# Side-chain substitutions in a minibinder against a bacterial methyltransferase domain protein

The target was a bacterial methyltransferase type 11 domain-containing protein: MQREEAIVKALIPRAYRSLISSLMYIGKQVTCSCCNGSFRKFLSYGVKARENALCPRCESLERHRLLWLYLKNKTNFFTDNLRVLHFAPEYFFQKTFKSMPNLDYISADLTSPFAMVKMDITNIVYEDNSFDVILCCHVLEHIIDDNRALMELFRVLKPGGWAILQAPIDLKRDKTFEDTNIVIPKDRERIFGQEDHVRIYGRDYKDRLEKAGFTVKVDAYGRELGDDMIKKYGLMKDEDIYFCTKPKF

The starting design was a helical minibinder of 64 residues: MKKIKEITKENFIEIDKLIMEMSYLASKGDEDKTFEKAEELVKKFGFKDNDDFYKKVVEYIDKL

The site centred on a target helix bearing Tyr16, Arg17, Ile20, Leu23, Met24 and Tyr25, followed by a loop containing Ile26 and Lys28, with Arg40 nearby. All three binder helices touched this surface, which offered hydrophobic side chains flanked by positive charges.

Every structure and outcome here was computed, with effects on binding inferred from models of the complex and never measured. Each candidate was compared with its parent, the best design up to that point. Substitutions always refer to the binder.

## p.Phe35Gln

The candidate carrying p.Phe35Gln ranked higher and became the parent. In helix 2, phenylalanine had rested against target Arg40. Glutamine instead packed on target Ile26 and hydrogen-bonded to its backbone. Loops often leave backbone groups unpaired, and an amide can satisfy them where a phenyl ring cannot, which probably explained the gain.

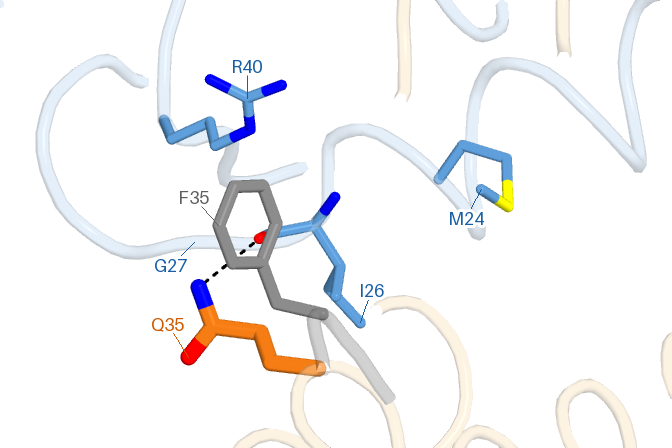
p.Phe35Gln near target Ile26, Gly27 and Arg40, with the old side chain gray, the new one orange and target residues blue. The close-ups each come from a single predicted structure, whose polar contacts are dashed; the text counts only contacts that most of the models share.

## p.Ser23Met, p.Ala26Phe and p.Val58Asp

Together, p.Ser23Met, p.Ala26Phe and p.Val58Asp ranked lower, so the parent stayed. Two small helix 1 residues that had only grazed the target became bulky: Met23 packed on target Leu19, and Phe26 on target Leu23 and Ile26. In helix 3, Asp58 kept valine's contact with target Arg17 and added a salt bridge. Binder Val57, however, lost target Ile20. The added bulk may have shifted the binder, but no single substitution could be blamed.

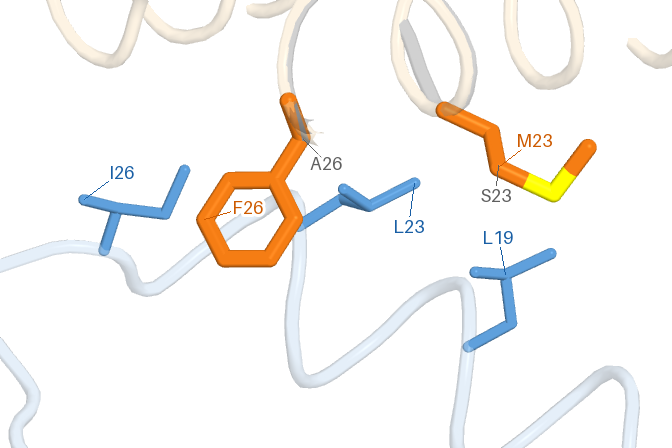
p.Ala26Phe and p.Ser23Met beside target Leu19, Leu23 and Ile26, with the old binder overlaid on the new pose.

## p.Asp16His, p.Glu31Tyr and p.Tyr54Leu

Combining p.Asp16His, p.Glu31Tyr and p.Tyr54Leu was expected to help, and all three were carried forward. His16 in helix 1 preserved aspartate's hydrogen bond to target Tyr16 and also packed against it. Tyr31 in helix 2 extended glutamate's contact with target Ile26 to Gly27 and Lys28. Leu54 in helix 3 covered target Ile20, Ser21 and Tyr25, as tyrosine had. Broader packing by the two new rings plausibly outweighed binder Asp51's loss of packing on target Tyr25 and of its salt bridge to target Lys41.

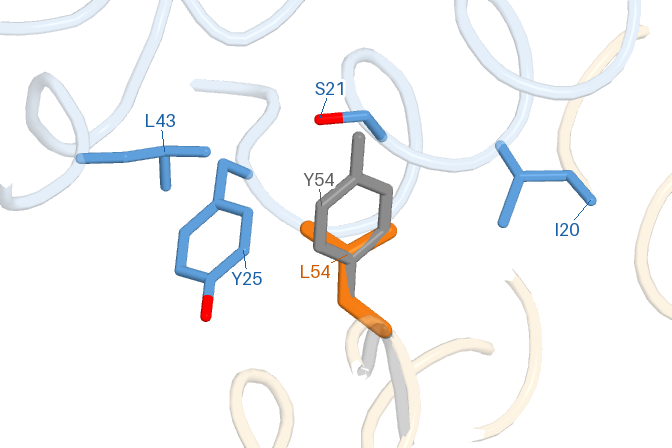
p.Tyr54Leu among target Ile20, Ser21, Tyr25 and Leu43, with the old binder overlaid on the new pose.

## p.Ile19Arg, p.Asp51Gln and p.Leu54Asn

With p.Ile19Arg, p.Asp51Gln and p.Leu54Asn, the candidate ranked far worse and was discarded. No reliable binding arrangement emerged. In the parent, Ile19 and Leu54 had both packed on target Ile20, while Asp51 hydrogen-bonded to target Tyr25. Surrounding a hydrophobic residue with charged and polar groups was a likely cost, since burial strips them of water.

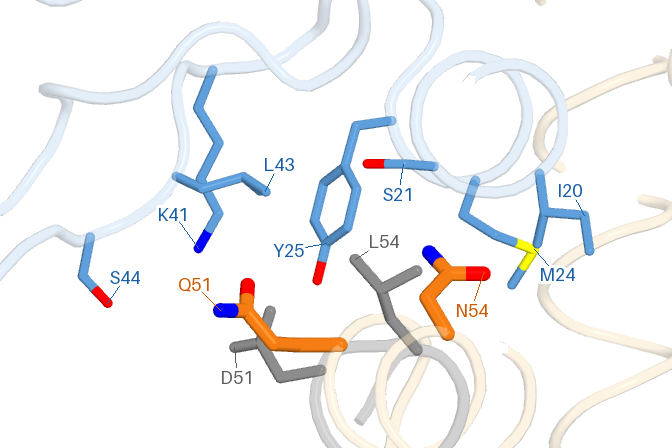
p.Leu54Asn and p.Asp51Gln overlaid on the parent's pose, near target Ile20, Ser21, Met24 and Tyr25.

## p.Phe12Ile, p.Ala38Ser and p.Asn50Gly

The set p.Phe12Ile, p.Ala38Ser and p.Asn50Gly was expected to hurt and was dropped. Ile12 lost phenylalanine's packing on target Tyr16, while Ser38, like alanine, still touched target Met24. Asn50 in helix 3 had hydrogen-bonded to the backbone of target Met24 and packed on that residue and Tyr25; glycine only brushed them. Binder Gln35 also lost its backbone bond, and binder Ile61 left target Tyr16, suggesting widespread loosening.

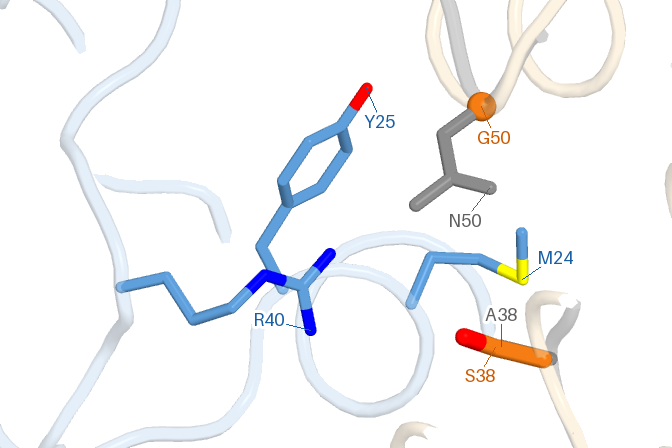
p.Asn50Gly and p.Ala38Ser near target Met24, Tyr25 and Arg40.

## p.Ala38Val

On its own, p.Ala38Val ranked worse, leaving the parent in place. Both side chains packed on target Met24 from helix 2, but with valine present, binder Phe53 no longer reached target Ile20. The space probably suited a methyl group better than a branched side chain, which is also less favorable in a helix.

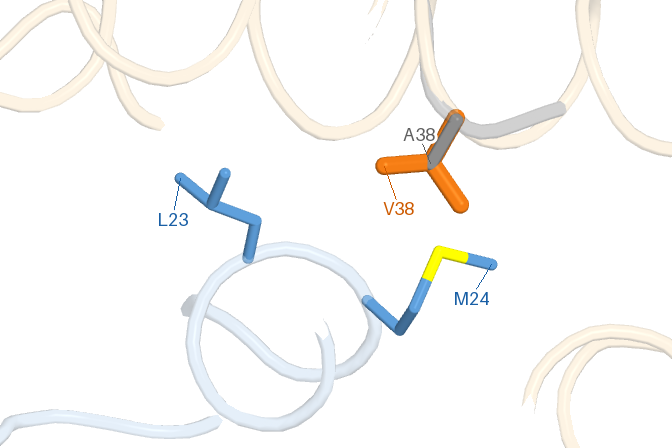
p.Ala38Val beside target Leu23 and Met24.

## p.Met22Phe, p.Asp51Gly and p.Leu64Phe

A much lower rank followed p.Met22Phe, p.Asp51Gly and p.Leu64Phe, and none was kept. The complex could not be modelled with confidence. Met22 had packed on target Leu23 and Asp51 had bonded to target Tyr25, whereas the terminal Leu64 had no lasting contact. A rigid ring may have fitted poorly in place of flexible methionine, or glycine may have destabilized helix 3.

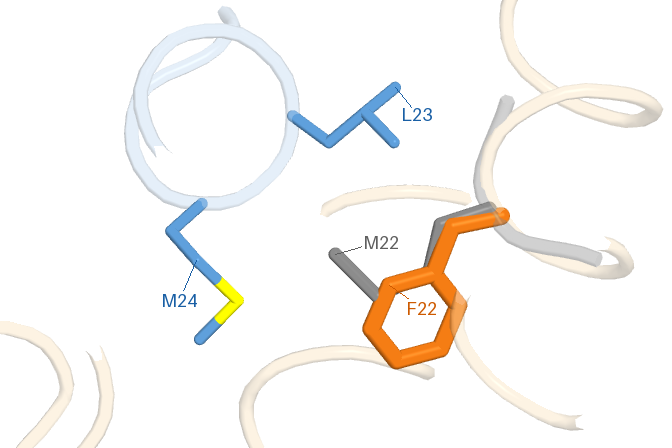
p.Met22Phe beside target Leu23 and Met24.

## p.Lys9Glu, p.Ser23Asn and p.Leu54Ile

Introducing p.Lys9Glu, p.Ser23Asn and p.Leu54Ile left the ranking essentially unchanged, and the parent was retained. Binder position 9 stayed clear of the target, and Asn23 skimmed target Leu19 and Leu23 as serine had. Ile54 kept target Ser21 but traded Ile20 and Tyr25 for Met24. Binder Gln35 and Asp51 each lost a hydrogen bond involving backbone atoms; the contacts did not explain why this cost so little.

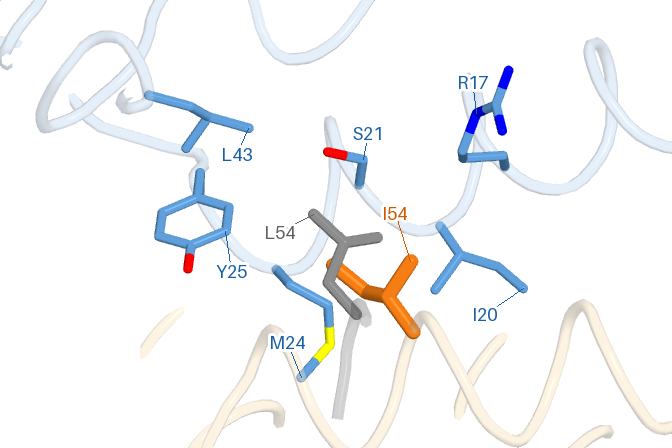
p.Leu54Ile among target Ile20, Ser21, Met24 and Tyr25.

## p.Tyr31His, p.Ala38Lys and p.Asp51Val

The candidate with p.Tyr31His, p.Ala38Lys and p.Asp51Val ranked far lower and was set aside. Its placement was too uncertain to assign contacts. The substitutions shrank the ring covering target Ile26 to Lys28, removed the side chain bonding to target Tyr25, and put a long, charged residue where alanine had met target Met24. Since even valine had been unfavorable there, lysine was a reasonable suspect.

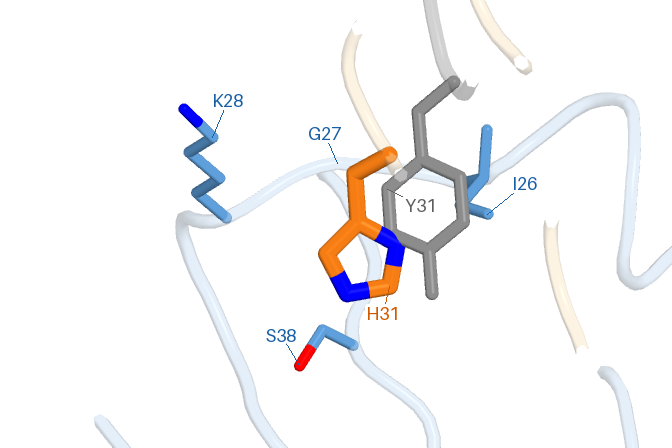
p.Tyr31His near target Ile26, Gly27, Lys28 and Ser38.

## p.Leu64Arg

The single substitution p.Leu64Arg ranked about level with the parent and was not adopted. Neither residue made a steady target contact from the binder's C-terminus, which probably explained why a new charge mattered so little. Elsewhere, binder Tyr31 picked up a contact with target Ser38, without evident benefit.

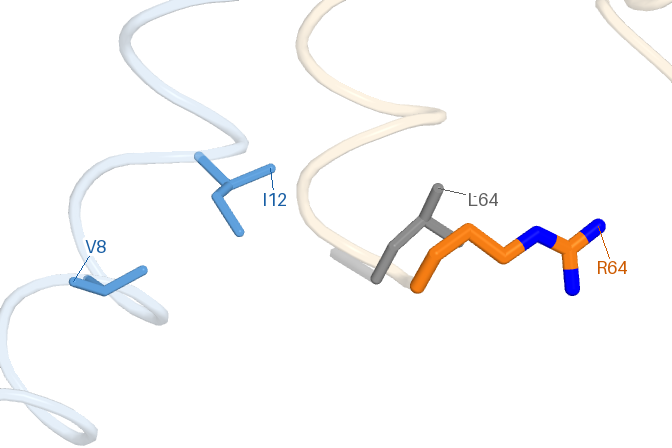
p.Leu64Arg with target Val8 and Ile12.

## p.Lys9Asn, p.His16Phe and p.Asn50Val

The parent also stayed after p.Lys9Asn, p.His16Phe and p.Asn50Val, which ranked worse. Binder position 9 remained out of contact. Phe16 lost both of histidine's interactions with target Tyr16, and binder Phe12 lost that residue too. Val50 packed on target Met24 and Tyr25 but could not reproduce asparagine's hydrogen bond. Binder Gln35 and Asp51 each lost a bond as well, although Tyr31 gained target Ser38. Nonpolar replacements apparently could not compensate for the missing polar links.

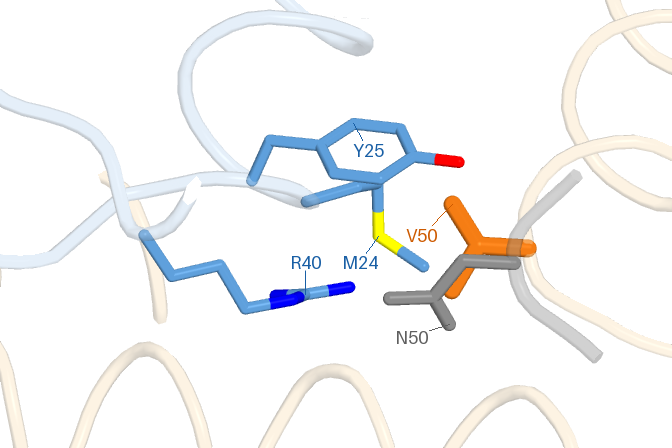
p.Asn50Val near target Met24, Tyr25 and Arg40.

## p.Tyr31Phe, p.Gln35Glu and p.Leu54Phe

Jointly, p.Tyr31Phe, p.Gln35Glu and p.Leu54Phe were expected to hurt greatly and were rejected. Phe31 held target Ile26 but exchanged Gly27 and Lys28 for target Ser38. Phe54 kept target Ile20 and Ser21 but lost Tyr25. Glu35 gave up glutamine's bond to the target Ile26 backbone and hardly touched target Arg40, despite their opposite charges. A carboxylate cannot donate a hydrogen bond as an amide does, which may have contributed.

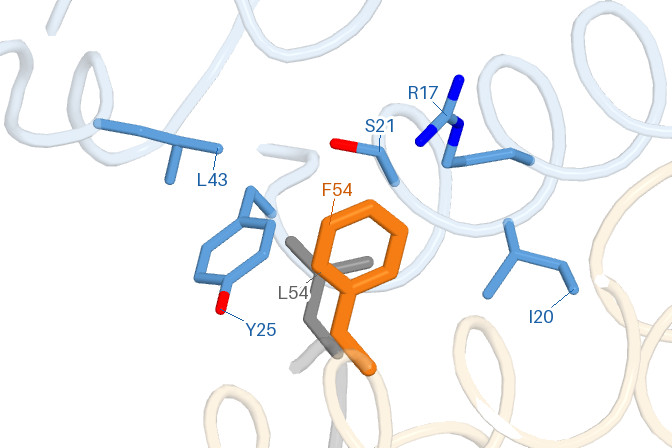
p.Leu54Phe among target Ile20, Ser21 and Tyr25.

## p.Lys9Arg, p.Ser23Ala and p.Tyr60Phe

The ranking hardly moved with p.Lys9Arg, p.Ser23Ala and p.Tyr60Phe, so the parent continued. Binder positions 9 and 60 had no stable target contact before or after. Serine had lightly touched target Leu19 and Leu23, and alanine just reached Leu23. These conservative, peripheral changes seemed to leave the interface undisturbed.

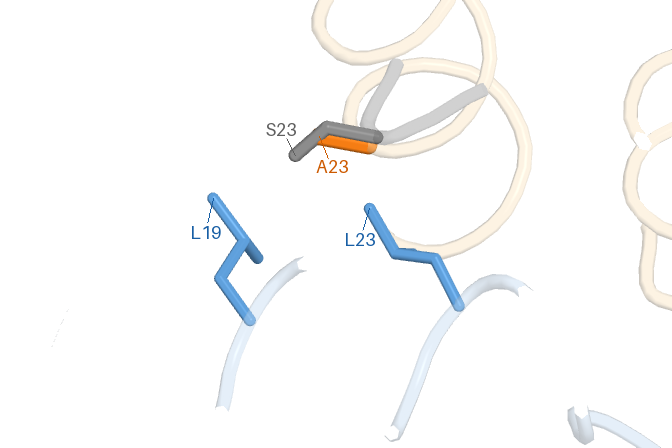
p.Ser23Ala beside target Leu19 and Leu23.

## p.Phe53Glu

By itself, p.Phe53Glu ranked far worse and was discarded. From helix 3, phenylalanine had packed across target Ile20 and Met24; with glutamate, no trustworthy pose was found. Replacing a large ring with a charge probably disrupted the hydrophobic centre of the interface, and perhaps the binder's own core.

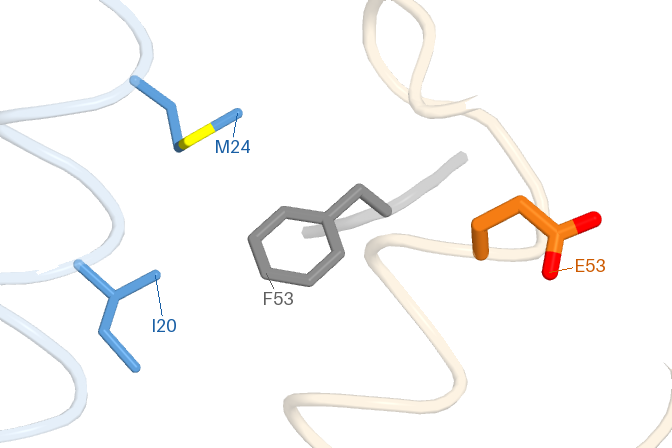
p.Phe53Glu overlaid on the parent's pose beside target Ile20 and Met24.

## p.Met20Tyr, p.Ser23Ala and p.Phe53Leu

The combination of p.Met20Tyr, p.Ser23Ala and p.Phe53Leu ranked lower and was not kept. Tyr20 lost methionine's faint contacts with target Tyr16 and Leu19, and Ala23 again only skimmed target Leu23. Leu53 retained target Met24 but lost Ile20, though binder Gln35 gained packing on target Ile26. Ala23 had appeared in a neutral candidate, so suspicion fell on the other two; leucine may have been too small to bridge both target residues.

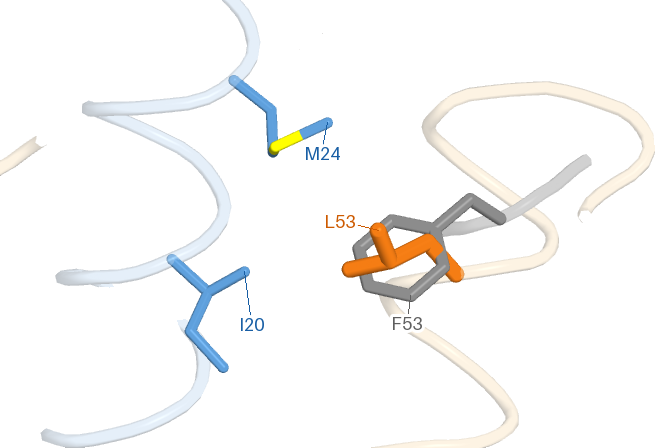
p.Phe53Leu beside target Ile20 and Met24.

## p.Gln35Ile, p.Ala38Arg and p.Asp51Ile

Making p.Gln35Ile, p.Ala38Arg and p.Asp51Ile sent the candidate far below the parent, which remained. No dependable complex was predicted. The isoleucines removed side chains that had hydrogen-bonded to target Ile26 and Tyr25, while arginine introduced bulk and charge beside target Met24. Crowding there would fit the valine result, but the effects could not be separated.

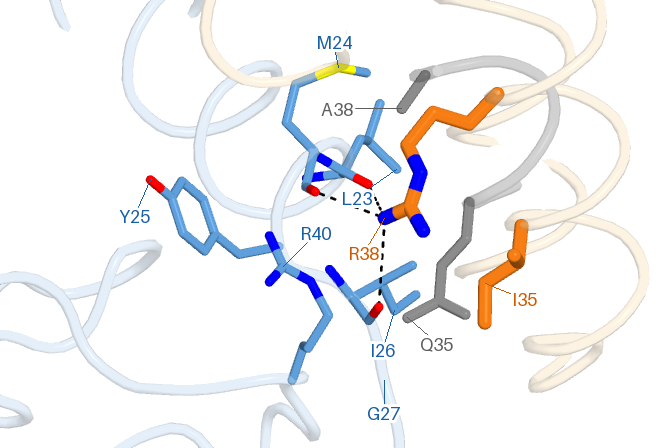
p.Ala38Arg and p.Gln35Ile near target Leu23, Met24, Ile26 and Arg40.

## p.Leu18Ile, p.Asp51Pro and p.Val58Asp

With p.Leu18Ile, p.Asp51Pro and p.Val58Asp, the candidate ranked better and replaced the parent. Binder position 18 stayed out of contact. Pro51 surrendered aspartate's hydrogen bonds to target Tyr25 and scarcely touched it, so those bonds were dispensable here; proline may have suited the start of helix 3. Val58 had no steady contact in this parent, whereas Asp58 packed on target Arg17 and formed a salt bridge. Binder Leu54 also gained Arg17, while Ile61 lost target Tyr16. The charge pair plausibly helped, though it had earlier appeared in a lower-ranked candidate with bulky helix 1 substitutions.

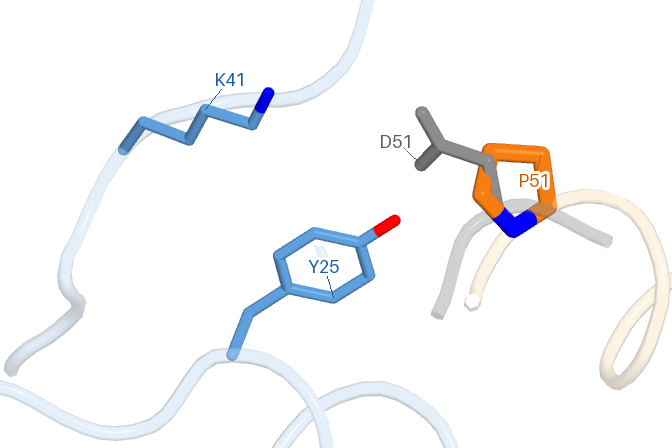
p.Asp51Pro near target Tyr25 and Lys41.

## p.Met22Phe, p.Tyr31Gln and p.Gln35Tyr

The candidate bearing p.Met22Phe, p.Tyr31Gln and p.Gln35Tyr ranked much worse and was dropped. It yielded no convincing pose. In the parent, Met22 had packed on target Leu23, Tyr31 had covered target Ile26 to Lys28, and Gln35 had hydrogen-bonded to both target Arg40 and the Ile26 backbone. Swapping the ring and the amide probably spoiled the fit to the loop, though Phe22 may also have contributed.

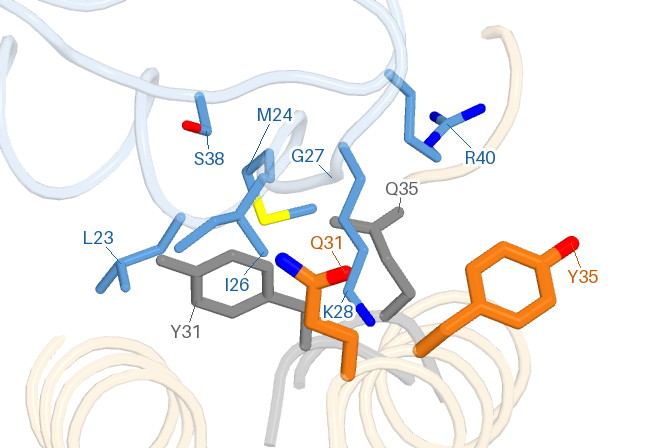
p.Gln35Tyr and p.Tyr31Gln overlaid on the parent's pose, near target Ile26, Gly27, Lys28 and Arg40.

## The resulting design and the target's preferences

The best design overall had this sequence: MKKIKEITKENFIEIHKIIMEMSYLASKGDYDKTQEKAEELVKKFGFKDNPDFLKKVDEYIDKL

It carried p.Asp16His, p.Leu18Ile, p.Glu31Tyr, p.Phe35Gln, p.Asp51Pro, p.Tyr54Leu and p.Val58Asp. It ranked far higher than the starting design, and its interface was predicted with confidence.

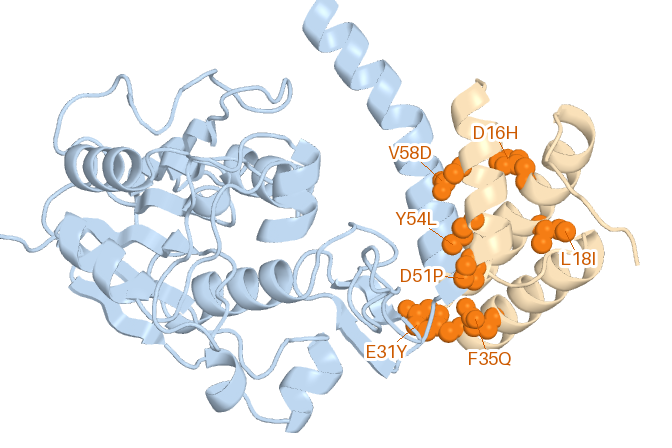
The whole final complex, with the target pale blue, the binder pale orange and side chains differing from the start as orange spheres.

The predictions favored a closely fitted hydrophobic centre over target Ile20, Leu23 and Met24: binder Phe53, aliphatic residues at 19, 54 and 57, flexible Met22 and small Ala38. Around it, they favored amides at binder positions 35 and 50, bonding to the backbone of target Ile26 and Met24, and Tyr31 lying along the target loop. Binder Phe12 and His16 engaged target Tyr16, while an acid at binder position 58 paired with target Arg17. Binder position 51 accepted proline, and positions 9, 60 and 64 appeared tolerant.

The models argued against charge in the hydrophobic centre, anything larger than alanine at binder position 38, and removal of either amide. The clearest evidence concerned binder positions 35, 38 and 53, each changed alone; the other preferences rested largely on combined substitutions and were less certain.